User: The target is the phage gp6-like head-tail connector protein from Endozoicomonas montiporae.

Target sequence: MQFLTLDQIKQQLRIELDNTDEDSYLELIGSAAESAVESYLNRSLYADEVPDDDSTGLVIKNHIQMAMLLIVTDFHENRCDTAEQTERTVPPLAERLLSAHRIINL

Starting minibinder: PSRAERRYAMIRRFFRNVAELFGKSEAEFDAFWERVGPIVEETARRGLPAPSDEALDEVVEAVEELRGEPIPGLRPLIRFVFAINQ

A model of the two together, with the target as the first chain:
């Protein structure tokens, strides 16, 4: 994970910080959520500064990180197989947090 | 890059990050990708929301072999990764 920490994910999911039973799975979910946000935005995210050679980069903000945590929550709490739906997208509240930052391919 | 090429690259990046998380070398990832890469390429090229059930099972098996043990909940997670990168 590049932006999320296990402690942030455990706090979001209300898992005790010293409970390590699911750490590997939580890291996988976190990595999937980070990938989802960058894919949705069509932009690379950076912790501090956007490099001069990346004209579409974005410095991560609290609400972008919140969107990542909402995706983690949606996936962890709703273990229903997403194949039951014909389309799987970013959850609506997470999408609302992200939409203003999205770059649309032309 | 085309939409299919971008989708392939994003999904490959996810699995590269997974290999790093598992502490696997570049060579171990390359071997994994020989098995999984064609599935990702076909899914992206055909514009499918997810691999077939059989191909998805193959990807799940490859990831669990890369880890060295089963991962409960992996199958719906992998399907999610394919779907969000459409």
């Amino acid at each position: 994970m590049q932006f999320l920490t296990l402690d942030q994910i455990k706090q979001q999911l209300r898992i005790e910080l010293d409970n390590t039973d699911e750490d590997s799975y939580l890291e996988l979910i976190g990595s999937a959520a980070e990938s989802a946000v960058e894919s949705y935005l069509n932009r690379s995210l950076y912790a501090d500064e956007v490099p001069d050679d990346d004209s579409t980069g974005l410095v991560i903000k609290n609400h972008i990180q919140m969107a990542m945590l909402l995706i983690v929550t949606d996936f962890h709490e709703n273990r229903c197989d997403t194949a039951e739906q014909t389309e799987r997208t970013v959850p609506p509240l997470a999408e609302r947090l992200l939409s203003a930052h999205r770059i649309i391919n032309l | 890059p085309s939409r299919a090429e971008r989708r392939y690259a994003m999904i490959r990046r996810f699995f590269r990050n997974v290999a790093e998380l598992f502490g696997k070398s570049e060579a171990e990832f390359d071997a994994f990708w020989e098995r999984v890469g064609p599935i990702v390429e076909e899914t992206a090229r055909r514009g499918l929301p997810a691999p077939s059930d059989e191909a998805l099972d193959e990807v799940v098996e490859a990831v669990e072999e890369l880890r060295g043990e089963p991962i409960p909940g992996l199958r719906p997670l992998i399907r999610f990764v394919f779907a969000i990168n459409q």

Every structure here, like every gain, loss or lack of change, is a computational estimate rather than a measurement.

What does I84T do in the binder?

Expert: I84T is computed to be favorable, and this mutant becomes the incumbent, the design on which further replacements are made. In helix 4, Thr84 keeps isoleucine's contact with target Ala36 and adds a backbone hydrogen bond to target Ser39, which loses its bond to binder Asn85. A smaller side chain may let the helix sit more comfortably.

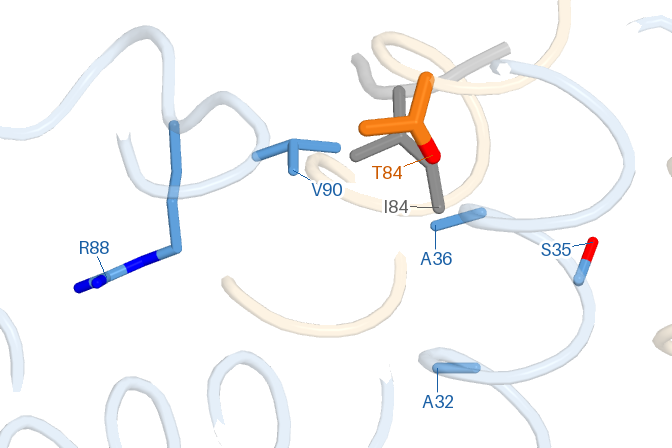
I84T near target Ala32, Ser35 and Ala36, with the old side chain gray, the new one orange and target residues blue. Dashes in these pictures mark polar contacts in a single prediction; a bond that most other predictions lack is treated as absent in the text.

User: What about F22I/P49R?

Expert: F22I/P49R is computed to be unfavorable, so the incumbent stays. Loop residue Arg49 gains a salt bridge with target Glu87, but in helix 1, Ile22 loses phenylalanine's contact with target Leu28. The hydrophobic loss may outweigh the new charge pair.

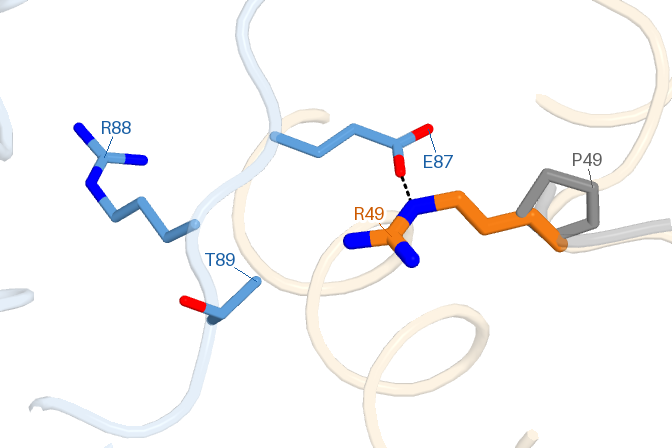
P49R beside target Glu87, Arg88 and Thr89.

User: How does R6F/F22H fare?

Expert: The computed effect of R6F/F22H is unfavorable, and it is dropped. In helix 1, Arg6 only grazes the target, whereas Phe6 lies against target Glu38, Asn42, Arg43 and Ser44. His22, however, loses target Leu28. Both mutants lacking Phe22 suggest that its ring matters, though neither isolates it.

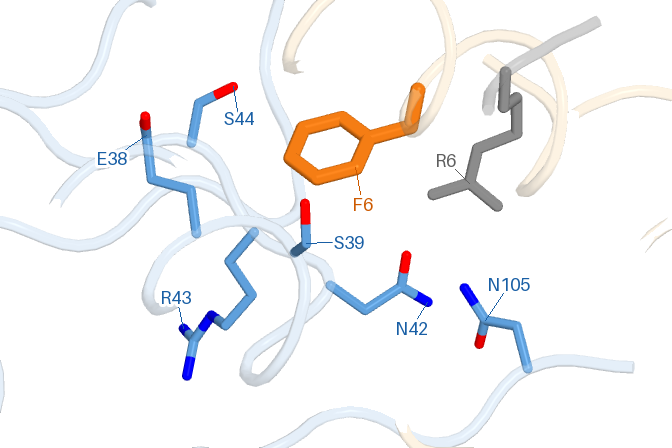
R6F among target Glu38, Asn42, Arg43 and Ser44.

User: And R13M/F80M?

Expert: This pair is computed to be unfavorable and is not kept. Met13 in helix 1 gives up arginine's salt bridge with target Glu38. Met80 in helix 4 still touches target Phe75 and Arg88 but, unlike phenylalanine, misses Ala36 and Ile71. Either loss could be responsible.

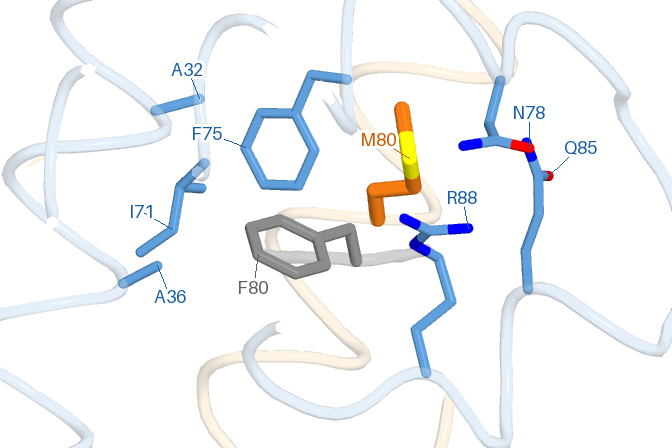
F80M with target Ala36, Ile71, Phe75 and Arg88.

User: What happens with F80L/N85R?

Expert: F80L/N85R is computed to be strongly unfavorable, leaving the incumbent in place. Of phenylalanine's target partners, Leu80 retains only Phe75. Further along helix 4, Arg85 trades a hydrogen bond with target Ser35 for a salt bridge to Glu95 and a backbone hydrogen bond to Arg102. Binder Thr84 also loses its bond to target Ser39. The new polar contacts apparently cannot cover these losses.

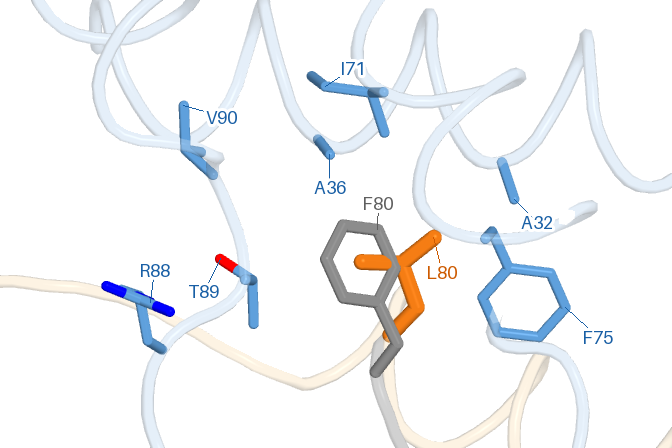
F80L near target Ala36, Ile71, Phe75 and Arg88.

User: How does R13K/F80Y compare?

Expert: It is computed to be about neutral, so the incumbent stands. Lys13 preserves the salt bridge with target Glu38, and Tyr80 keeps target Ile71 and Phe75 while losing Ala36 and Arg88. Conserving both the positive charge and the aromatic ring plausibly explains the tolerance.

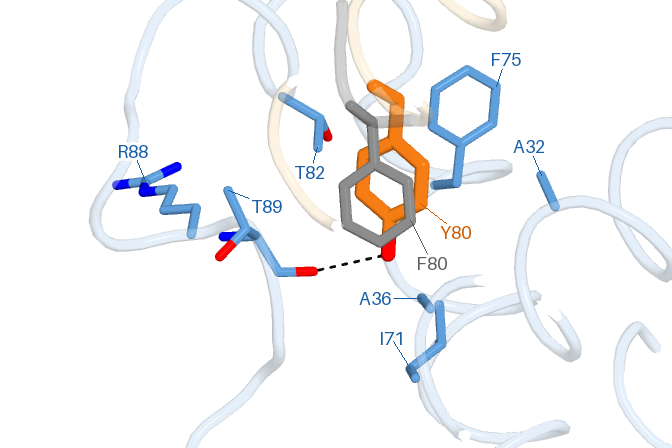
F80Y beside target Ile71 and Phe75.

User: What does L21I/P72R do?

Expert: Computed to be favorable, L21I/P72R becomes the incumbent. In helix 1, Ile21 touches target Glu27 and Leu28, where the previous incumbent's leucine meets only Glu27. In the loop, Pro72 hardly reaches the target, while Arg72 makes a backbone hydrogen bond with target Arg79, despite bringing like charges together. Either replacement could supply the gain.

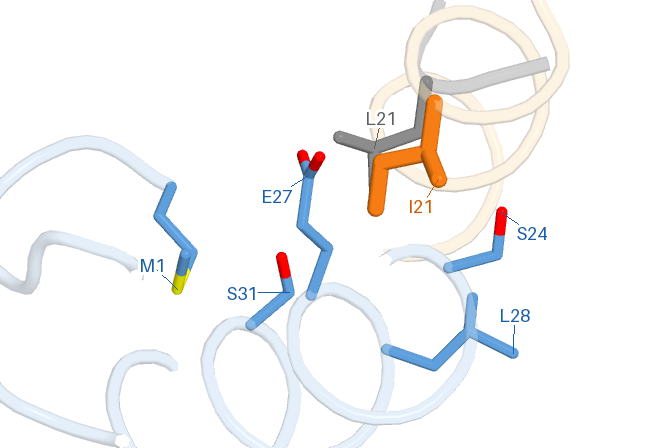
L21I near target Ser24, Glu27 and Leu28.

User: And P76D?

Expert: P76D is computed to be favorable and is carried forward. Proline merely brushes target Phe75, whereas Asp76 rests against target Cys80 and forms a salt bridge with Arg88. A negative charge probably suits this part of helix 4 because the arginine lies within reach.

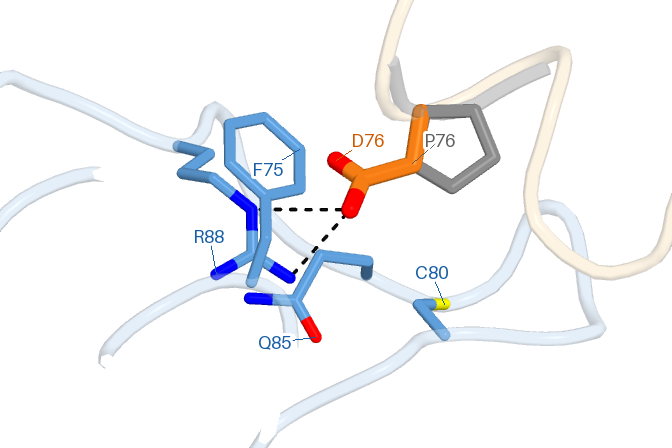
P76D with target Phe75, Cys80 and Arg88.

User: What about D76P/T84L?

Expert: The computed outcome for D76P/T84L is strongly unfavorable, and neither replacement stays. Restoring proline removes the salt bridge with target Arg88. Leu84 touches target Ser35, Ala36 and Thr89 but lacks threonine's backbone bond to Ser39, and binder Arg72 lets go of target Arg79. Undoing P76D likely explains part of the decline, and leucine's bulk may add to it.

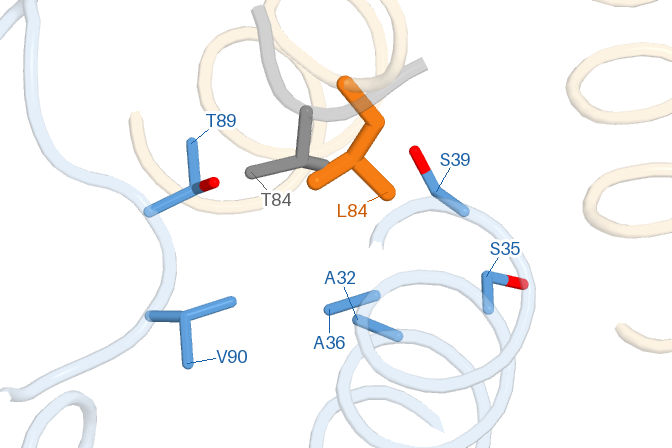
T84L among target Ser35, Ala36, Ser39 and Thr89.

User: How does M10F/I21K fare?

Expert: This mutant is computed to be highly unfavorable and is set aside. In helix 1, Phe10 extends methionine's contact with target Glu38 to Ser39 and Arg43, but the binder shifts position, and its residues 21 and 22 both lose target Leu28. The bulky ring, or a charge beside that hydrophobic leucine, could be displacing it.

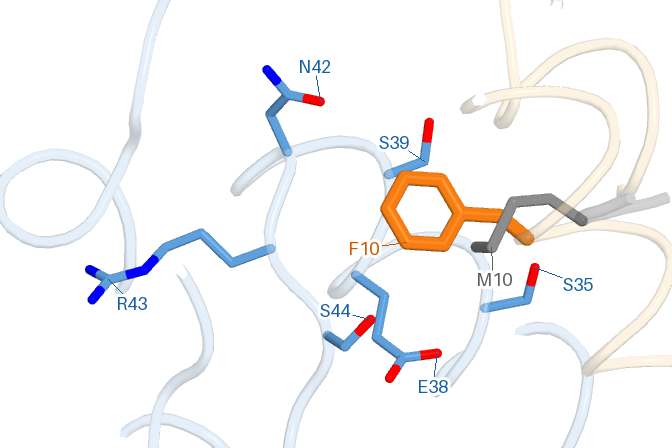
M10F near target Glu38, Ser39 and Arg43.

User: What happens with I71G/F80R?

Expert: I71G/F80R is computed to be strongly unfavorable, so the incumbent holds. Glycine removes the binder loop's contact with target Leu28. The incumbent's Phe80 nestles among target Ala32, Ala36, Ile71, Phe75, Arg88, Thr89 and Val90. Arg80 keeps only Phe75 of these, instead pairing with target Asp74 and hydrogen bonding to the backbones of Asp74 and Asn78. A charged group seems poorly suited to this largely nonpolar pocket.

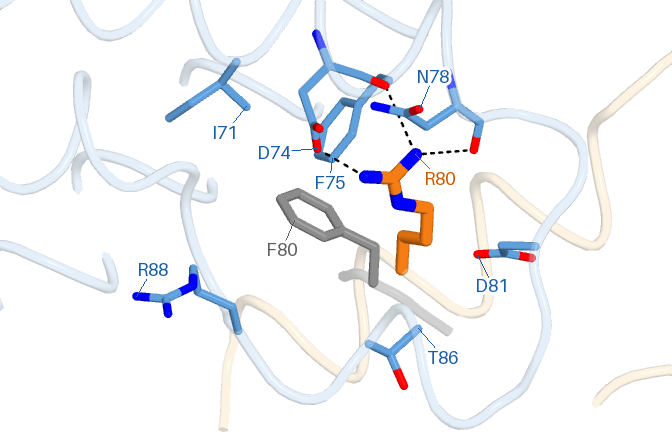
F80R beside target Asp74, Phe75 and Asn78.

User: And F80L alone?

Expert: By itself, F80L is computed to be strongly unfavorable, and Phe80 stays. Leucine reaches only target Phe75 and Arg88 in the pocket. Binder Asp76 also loses its salt bridge, and binder Arg72 its backbone hydrogen bond. This isolates position 80, suggesting that the ring both fills the pocket and steadies neighboring contacts.

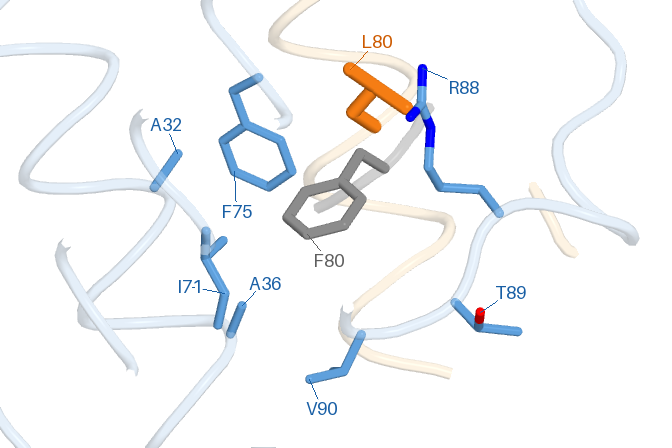
F80L with target Ala32, Phe75, Arg88 and Val90.

User: What does T84V do?

Expert: T84V is computed to make little difference, and Thr84 is retained. Valine, similar in shape, keeps both the contact with target Ala36 and the backbone hydrogen bond to Ser39. Compact size therefore seems to matter more than threonine's hydroxyl.

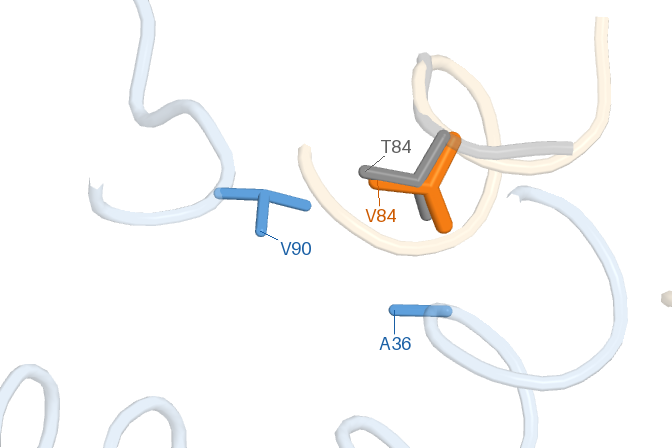
T84V near target Ala36 and Val90.

User: How about M10H?

Expert: For M10H the computed effect is unfavorable, so methionine remains. Met10 leans on target Glu38, while His10 finds no lasting partner. A flexible nonpolar chain may fit better along the glutamate's carbon atoms.

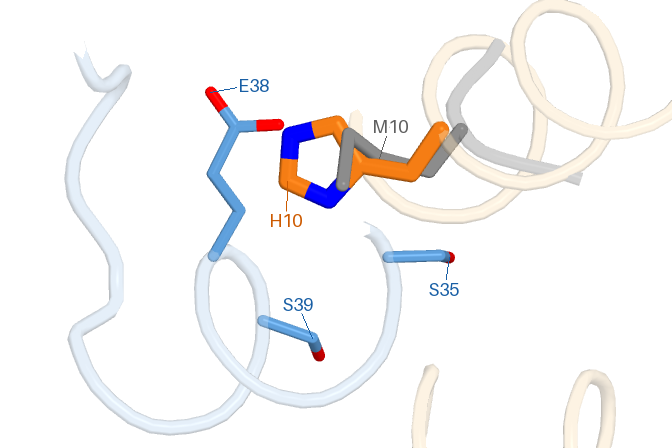
M10H beside target Ser35, Glu38 and Ser39.

User: How does R72D compare?

Expert: R72D is computed to be unfavorable and is not adopted. Asp72 turns the like-charge encounter with target Arg79 into a salt bridge, but sacrifices arginine's backbone hydrogen bond there, its salt bridge with target Asp81 and its close fit against both residues. Together those interactions appear to be worth more than relieving the repulsion.

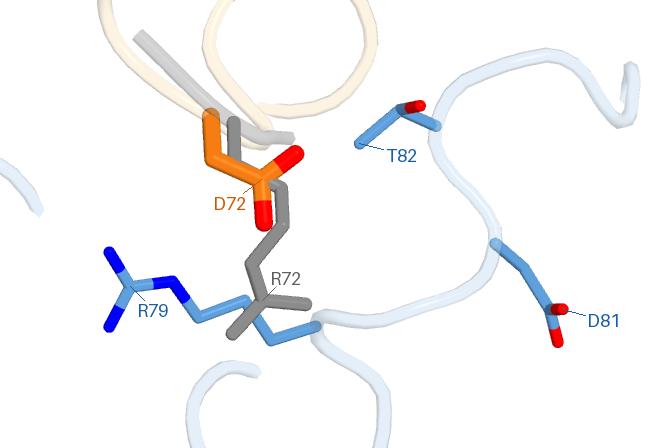
R72D with target Arg79, Asp81 and Thr82.

User: What about F14M/F80V?

Expert: F14M/F80V is computed to be strongly unfavorable, and the incumbent is unchanged. It removes both the pocket-filling Phe80 and Phe14, which lies in helix 1 against target Ser31 and Ala32. The mutant cannot be reliably placed on the target, so no new contacts explain the result.

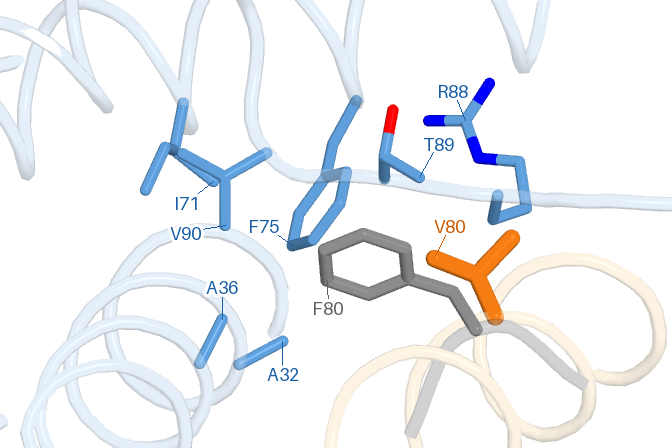
F80V with target Ala32, Ala36, Ile71 and Phe75.

User: Which design is best overall?

Expert: The one carrying L21I/P72R/P76D/I84T, which is computed to be far more favorable than the start and has a confidently predicted interface.

Final sequence: PSRAERRYAMIRRFFRNVAEIFGKSEAEFDAFWERVGPIVEETARRGLPAPSDEALDEVVEAVEELRGEPIRGLRDLIRFVFATNQ

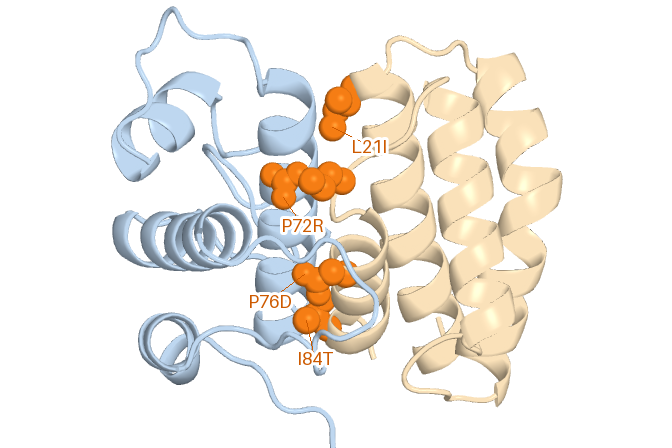
The final complex, with the target pale blue, the binder pale orange and side chains that differ from the start as orange spheres.

User: What does this target want from a binder?

Expert: Most clearly, the predictions favor an aromatic ring at binder position 80, against target Ile71 and Phe75. Phenylalanine serves, and tyrosine appears tolerated. In the same helix, they favor aspartate at 76 for target Arg88 and a compact threonine or valine at 84.

Binder Val18, Ile21, Phe22, Ile71 and Leu77 give target Leu28 a hydrophobic cover in the model. At target Glu38, the predictions favor binder Met10 and, less certainly, a positive charge at 13. In the binder loop, they prefer arginine to aspartate at 72.

They argue against leucine at 80 and histidine at 10. On the evidence of paired replacements only, they also discourage other nonaromatic residues at 80, leucine at 84 and uncovering target Leu28, even when new salt bridges form elsewhere.